# Fitting a nanobody to a bacterial RNase H domain

The surface this nanobody covers is a stretch of strands, bordered by loops and helices, on a bacterial RNase H type-1 domain-containing protein. It mixes hydrophobic side chains with polar and charged ones, and the binder meets it with both its CDR loops and its framework. Every structure and binding outcome here comes from a prediction model, and none has been measured.

Target sequence: MHKKIKIYTDGGARGNPGPAGCGAVIIDENNKIVAQYKKYLGEQTNNFAEYSAVILALAEAKKMPLCQGLEIEVLMDSELAVKQLNREYKVKNQELAKLFVKIYNLQHSFKLVNFFHVPREMNRQADLLVNEVIDEAMK

Starting nanobody: EVQLVESGGGLVQPGGSLTLSCAASGFTFSNYIMAWYRQAPGKKRELVAYITEGGSTGYMKSVKGRFTISRDNAKNSVYLQMNSLRAEDTAVYYCAATNSTTLLLYWGQGTLVTVSS

Computed backbone of the complex, before any changes:
């Protein structure tokens, strides 16, 4: 029996670029939500926000004893980001390349990190966190 | 107990057609988003198609126009009609089910599709 942690991530901007946020929902091996995180990013692109969500997720999971040394499944609704993070597509943008390297370094804190594409409809909770943090920032 | 049982896989020639079926039990089928994923040798499992509770669908770019997902809530079943099959469609195909409220993701055991001469 190998324990796995699932993390749903989402990032987005209102405009591209525009006010941006990211969110993460961490689910333990018993399918319980154990943490939710959100972060306002300021003026950013959609792609920057998607990568920032993964960084937020992995950085916070690294702090959690229950995630240490386990497999992490990161579930994202961006097919492009998933293919880039799985090294199927190259990252040519310099700012995204810096975030890619940061994600690569964070992966070493875990037994294995896999990236899966999910439909946006399966990612509603992470999307809600993104909208919440942008709404809060624009008040 | 949640069960997803795929069937309909097999050997088919390029350009041919095949229909995959997935029979579901152990949950209220009409409340679930259903999806097909596939995993080719040496590759990561990837989303192929999905259908929501309300019948909205989506497809990966490489299969759009060739594959059709449908559901029959009376039979607790989801289907994938695959037309114009290509060698790159060769994979184990997995049925998946999820409920957006619980975020649980259930997998079937998979059915092999081989597209070869």
């Amino acid at each position: 029996m190998h324990k796995k942690i699932k993390i749903y991530t989402d990032g987005g901007a209102r405009g591209n670029p525009g006010p941006a946020g990211c969110g993460a929902v961490i689910i333990d091996e018993n399918n319980k939500i154990v943490a939710q995180y959100k972060k306002y990013l300021g003026e950013q692109t959609n792609n920057f926000a998607e990568y920032s969500a993964v960084i937020l997720a992995l950085a916070e999971a690294k702090k959690m004893p229950l995630c240490q040394g386990l497999e992490i499944e990161v579930l994202m609704d961006s097919e492009l980001a998933v293919k880039q993070l799985n090294r199927e597509y190259k990252v040519k943008n310099q700012e995204l390349a810096k975030l890619f390297v940061k994600i690569y370094n964070l992966q070493h804190s875990f037994k294995l990190v896999n990236f899966f594409h999910v439909p946006r409809e399966m990612n509603r909770q992470a999307d809600l966190l993104v909208n919440e943090v942008i709404d809060e920032a624009m008040k | 107990e949640v069960q997803l049982v795929e069937s309909g896989g097999g050997l088919v020639q390029p350009g041919g057609s095949l229909t995959l079926s997935c029979a579901a039990s152990g949950f209220t089928f009409s409340n679930y988003i259903m999806a097909w994923y596939r995993q080719a040798p040496g590759k990561k499992r990837e989303l192929v198609a999905y259908i929501t509770e309300g019948g909205s669908t989506g497809y990966m770019k490489s299969v759009k126009g060739r594959f059709t997902i449908s559901r029959d809530n009376a039979k607790n079943s989801v289907y994938l009609q695959m037309n114009s099959l290509r060698a790159e469609d060769t994979a184990v195909y997995y049925c998946a089910a999820t409920n957006s409220t619980t975020l649980l993701l259930y997998w079937g055991q998979g059915t092999l599709v081989t597209v070869s001469s």

Residues are numbered sequentially along each chain, with no antibody numbering scheme. Each candidate makes one or more replacements in the parent sequence, meaning the best binder design so far, and is compared with it.

## CDR2 and the neighboring stretch of CDR3

Binder G54, in CDR2, has no steady contact with the target. Does G54->S cost us anything in binding?

Prediction: No cost; modelled binding holds. Serine finds no lasting partner either, which probably explains why it matters so little. The parent sequence keeps its glycine.

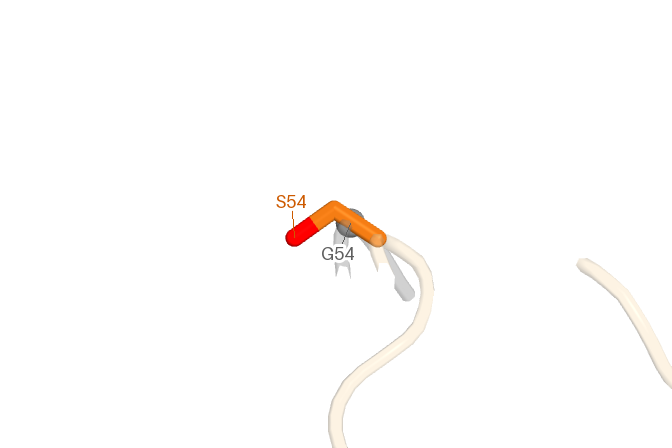
G54->S has no target residue near enough to draw; close-ups show the old side chain in gray, the new one in orange and target residues in blue. Here and below, any dashes link polar atoms that lie close in one sampled model; a bond that most other predictions lack is treated as absent in the text.

Binder T52, in CDR2, rests against target E121. In CDR3, S100 touches and hydrogen-bonds to target R124, while L103 lies against target Y8, I27, I33 and Q125 and makes a backbone hydrogen bond to Y8. Suppose T52->D/S100->L/L103->P were introduced. What would happen to binding?

Prediction: It would probably weaken. The model cannot place this candidate with confidence, and it is set aside. Aspartate may repel target E121, leucine lacks serine's hydroxyl, and proline restricts the backbone and removes its amide hydrogen. Any of these could contribute, and their effects cannot be separated here.

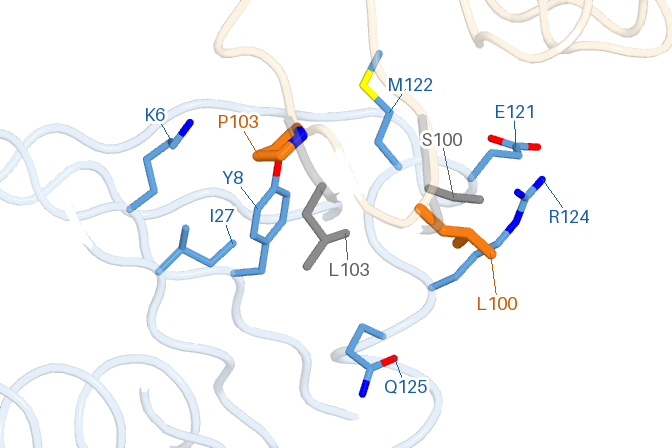
S100->L/L103->P is laid onto the parent's pose, with target residues including Y8, I27, R124 and Q125.

Binder Y50, in CDR2, lies against target P119 and E121 and hydrogen-bonds to the latter. Claim: the Y50->K candidate and the parent sequence bind about equally. True or false?

Prediction: False; the candidate is expected to bind worse. No reliable pose emerges. Lysine could in principle pair with target E121, but a flexible chain is probably a poor substitute for an aromatic ring against proline. Y50 stays.

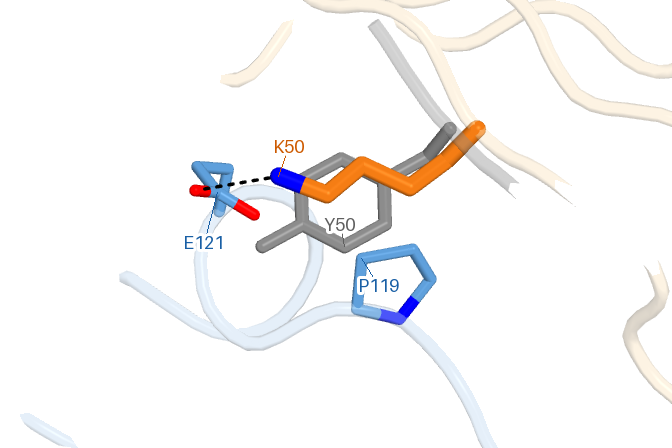
Y50->K is shown beside target P119 and E121.

Binder S100 hydrogen-bonds to the positively charged R124 on a target helix. Does S100->D cost us any binding?

Prediction: Yes, computed binding drops, and the binder's placement becomes uncertain. Aspartate can complement arginine, but target E121 is also nearby, so a small, neutral, polar side chain may suit this mixed environment better. Serine is retained.

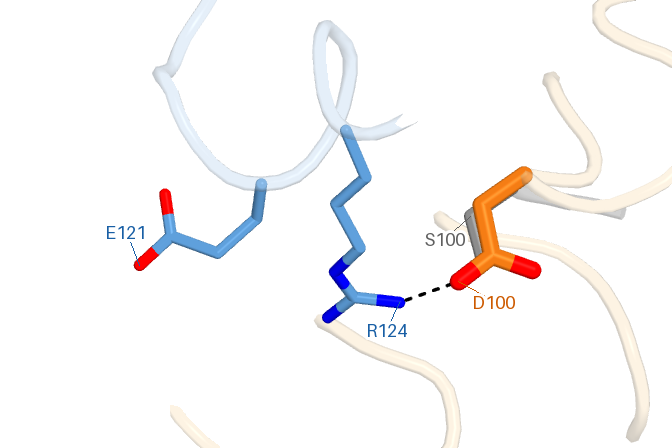
S100->D is shown with target E121 and R124.

Binder E53, in CDR2, only grazes target R124. Suppose we introduce E53->D, keeping the charge on a shorter side chain. What happens to binding?

Prediction: It probably weakens. The model settles on no convincing arrangement, so E53 remains. The shorter acid may reach less well toward target R124, but such a faint contact does not really explain the result.

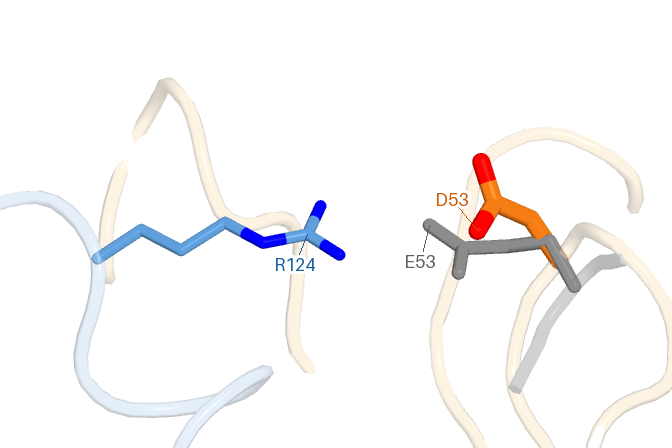
E53->D is shown near target R124.

## CDR3 across the target's strands and helix

Binder L104, in CDR3, leans on N31 in a target loop. Claim: L104->Q leaves binding about where it is. True or false?

Prediction: False; the candidate is predicted to bind better. Q104 still meets target N31. Nearby, binder L103 gains contact with target V25 and binder L105 with target K6, although the L103 backbone bond to target Y8 is lost. A polar amide plausibly suits an asparagine neighbor better than leucine does. L104->Q joins the parent sequence.

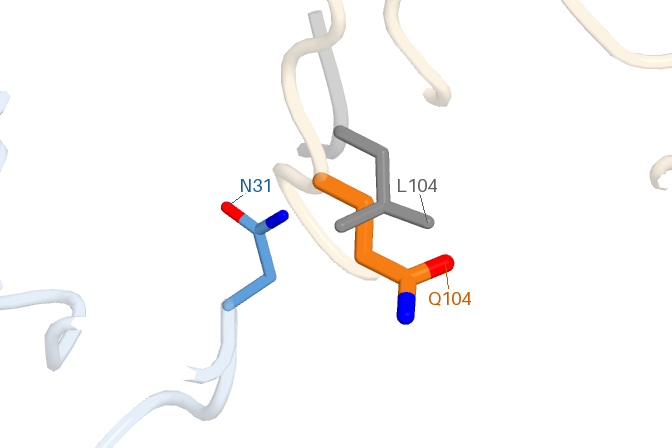
L104->Q is shown against target N31.

Binder L103 now sits among target Y8, V25, I27 and Q125. Is there a binding cost to L103->K?

Prediction: Yes, and the computed loss is large. The candidate has no trustworthy pose and is dropped. Target Y8, V25 and I27 form a largely hydrophobic patch on the strands, where lysine would likely have to shed water without a compensating charge.

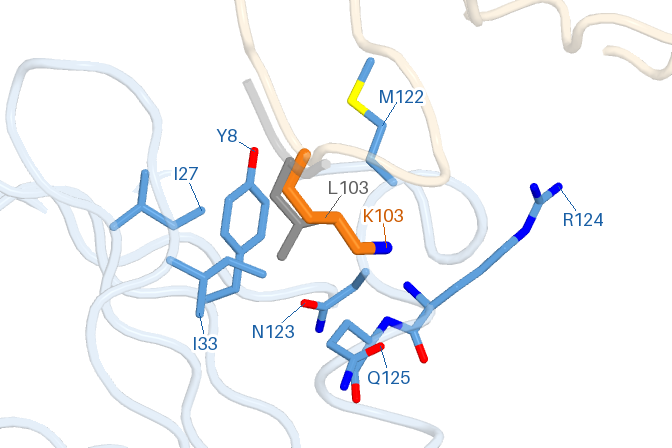
L103->K is shown with target residues including Y8, I27, I33 and Q125.

Suppose the same binder leucine, on the same patch, is given the replacement L103->M. What would happen to binding?

Prediction: Probably little change at all. Methionine keeps the contacts with target Y8, I27 and Q125, though not V25. Taken with the lysine result, this suggests that hydrophobic character matters more here than exact shape. The parent sequence keeps L103.

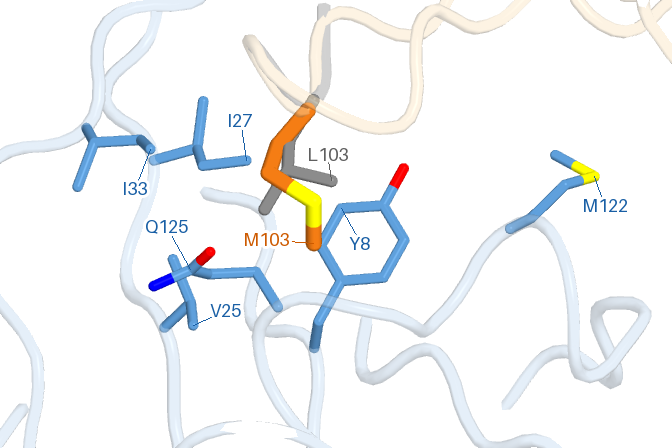
L103->M is shown with target residues including Y8, V25, I27 and Q125.

Binder T98, near the start of CDR3, touches M122 on a target helix. Claim: the T98->L candidate and the parent sequence bind about equally. True or false?

Prediction: False; the candidate binds far better in the model. L98 reaches target P119 as well as M122, and binder framework residue L47 adds contacts with target H117 and V118. A larger, nonpolar side chain probably fills the space beside methionine and proline better than threonine can.

The gain comes despite binder E46 approaching the like-charged target E88, and despite binder Y50, S100 and L103 losing their packing against target E121, R124 and V25, respectively. T98->L is carried forward.

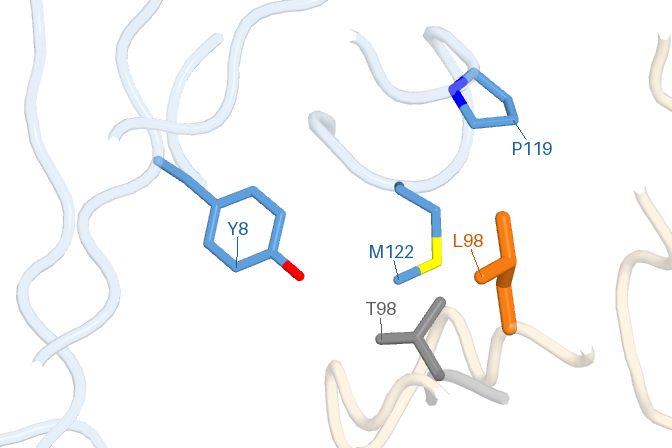
T98->L is shown with target Y8, P119 and M122.

Binder Y32, in CDR1, has no consistent target partner. In CDR3, T101 just brushes target Q125, and L105 rests on target L75 and M122. Does Y32->F/T101->R/L105->F cost us anything in binding?

Prediction: No, it gains modelled binding. F32 still lacks a steady contact, R101 makes a backbone hydrogen bond to target Q125, and F105 lies against target K6 and L75. Binder K44 loses its hydrogen bond to target N114, while binder T52 and L98 lose contact with target E121 and P119, respectively.

The ring at 105 may cover the strand surface well, and the new backbone bond may steady the loop, but no single replacement can take the credit. All three enter the parent sequence.

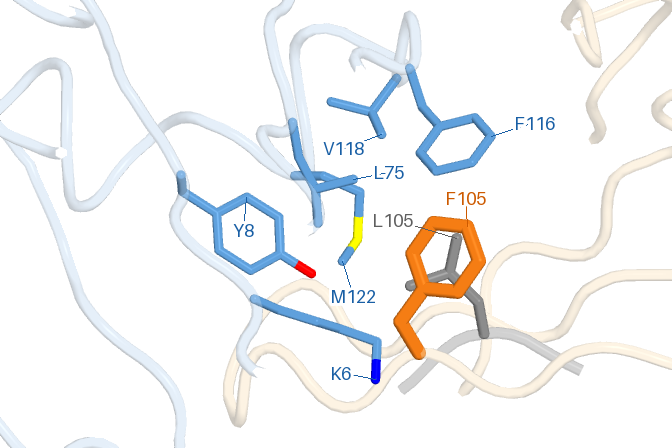
L105->F is shown with target residues including K6, L75, F116 and M122.

In this parent sequence, binder L98 presses against target M122. Suppose L98->V were introduced. How would binding respond?

Prediction: It would probably change very little. Valine keeps the M122 contact, binder I33 and Y50 both come against target E121, and Y50 hydrogen-bonds to it. Since valine is close to threonine in size, nonpolar character may matter more than length at 98, although the surrounding sequence has also changed. L98 stays.

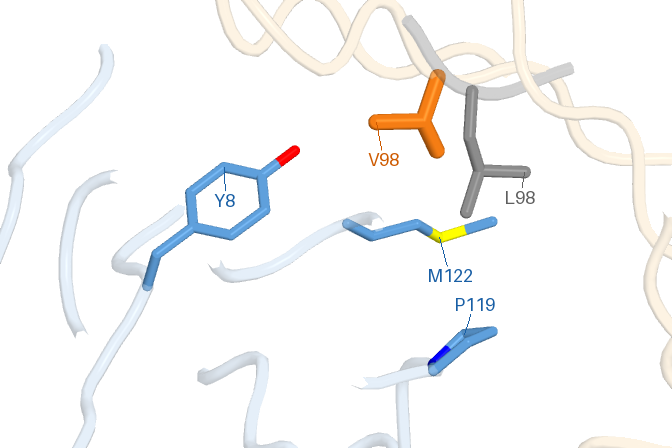
L98->V is shown with target Y8, P119 and M122.

## Around the target loops at P119 and N31

The binder's own I33, in CDR1, touches target M122. Claim: the I33->T candidate binds about as well as the parent sequence. True or false?

Prediction: True, the two are computed to bind about equally. Threonine holds no steady contact, while binder F105 gains a backbone hydrogen bond to target N31 and binder Y106 settles against that same residue. Either the isoleucine contact is dispensable or these gains offset its loss. The replacement is not carried forward.

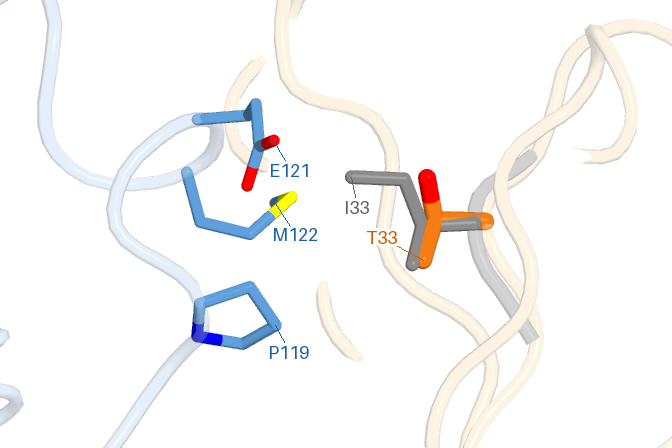
Binder I33->T is shown near target P119, E121 and M122.

Binder Q104 sits against target N31. Do we give up any binding with Q104->H?

Prediction: No; binding is expected to hold. Histidine keeps the contact, and binder S100 gains a backbone hydrogen bond to target Q125. The position seems to accept either polar side chain, and the parent sequence keeps glutamine.

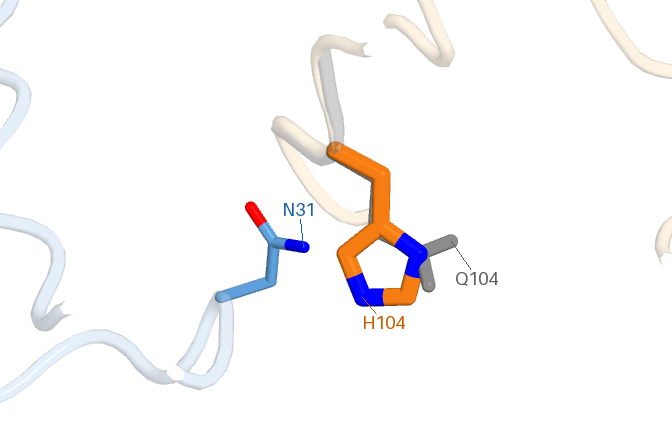
Q104->H is shown against target N31.

Binder Y50 now contacts only target P119. Suppose we introduce Y50->V. What happens to binding?

Prediction: It probably weakens. Valine still touches target P119, and binder L98 regains contact with it, but binder L47 loses its own contact there and binder I33 leaves target M122. Since neither lysine nor valine matches tyrosine, the broad ring may help organize the packing around the proline. Y50 is retained.

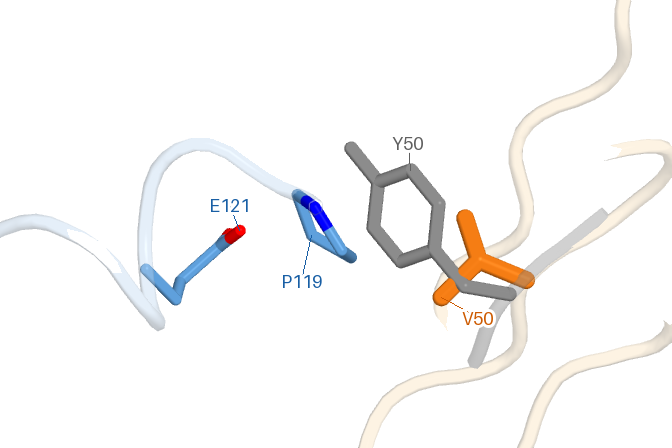
Y50->V is shown beside target P119 and E121.

Binder Y50 rests on target P119, binder L98 on target M122, and binder F105 on target K6 and L75. Claim: Y50->R/L98->N/F105->N leaves binding about the same. True or false?

Prediction: False; the candidate is predicted to bind far worse. R50 keeps target P119 and forms a salt bridge with target E121. N98 keeps target M122 and hydrogen-bonds to target Y8, but N105 only skims target K6, Y8 and N31.

Elsewhere, binder I33 and T52 regain target E121, and binder K44 bonds again to target N114. Binder L47 and Q104 lose target H117 and N31, respectively, and the backbone bond from binder L103 to target Y8, which has returned in the parent sequence, disappears. The new polar contacts probably fail to repay the lost hydrophobic packing, though the blame cannot be assigned to one replacement. None is kept.

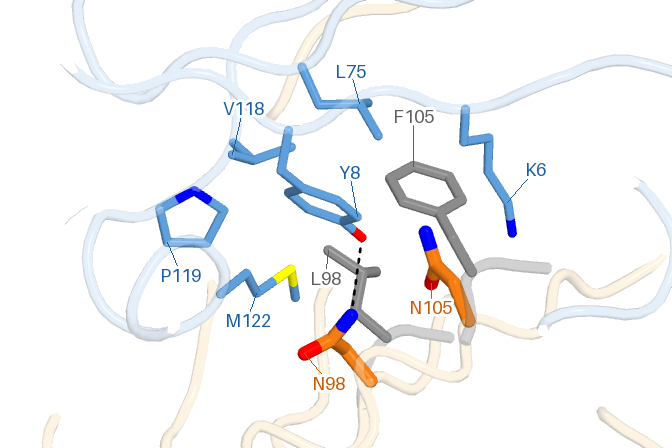
L98->N/F105->N is shown with target K6, Y8, L75, V118, P119 and M122.

## The whole interface

The best design overall carries Y32->F/T98->L/T101->R/L104->Q/L105->F. It is predicted to bind far better than the starting nanobody, and its interface is modelled with confidence.

Final sequence: EVQLVESGGGLVQPGGSLTLSCAASGFTFSNFIMAWYRQAPGKKRELVAYITEGGSTGYMKSVKGRFTISRDNAKNSVYLQMNSLRAEDTAVYYCAALNSRTLQFYWGQGTLVTVSS

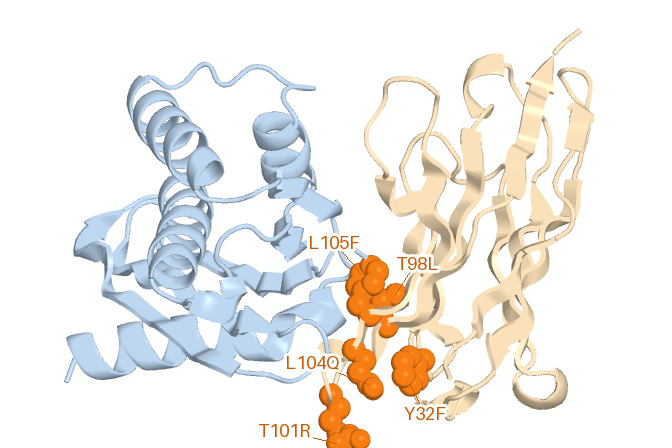
The final complex shows the target in pale blue and the binder in pale orange, with side chains that differ from the start as orange spheres.

The predictions favor a CDR3 that lays hydrophobic side chains across this target. Binder position 98 does well with leucine or valine against target M122, and position 103 with leucine or methionine on the patch around target Y8 and I27. Between the nonpolar residues at 103 and 105, glutamine or histidine at 104 suits target N31. Binder F105 on target K6 and L75, and the backbone bond from binder R101 to target Q125, belong to a favored combination whose individual contributions are unknown.

Outside CDR3, the predictions favor keeping the aromatic Y50 against target P119. The binder's framework also carries part of the modelled interface, although no replacement tests it. Y37 bonds to the backbone of target H117, K44 meets target N86, E46 pairs with target K83, L47 covers target H117 through P119, and R45 and W107 rest on target F116.

Binder positions 33 and 54 tolerate the replacements tried, whereas S100 and E53 fare better than aspartate in their place. Above all, the predictions argue against putting a charge such as lysine at 103, and against trading the hydrophobic side chains at 50, 98 and 105 together for polar ones, even when the trade creates a salt bridge.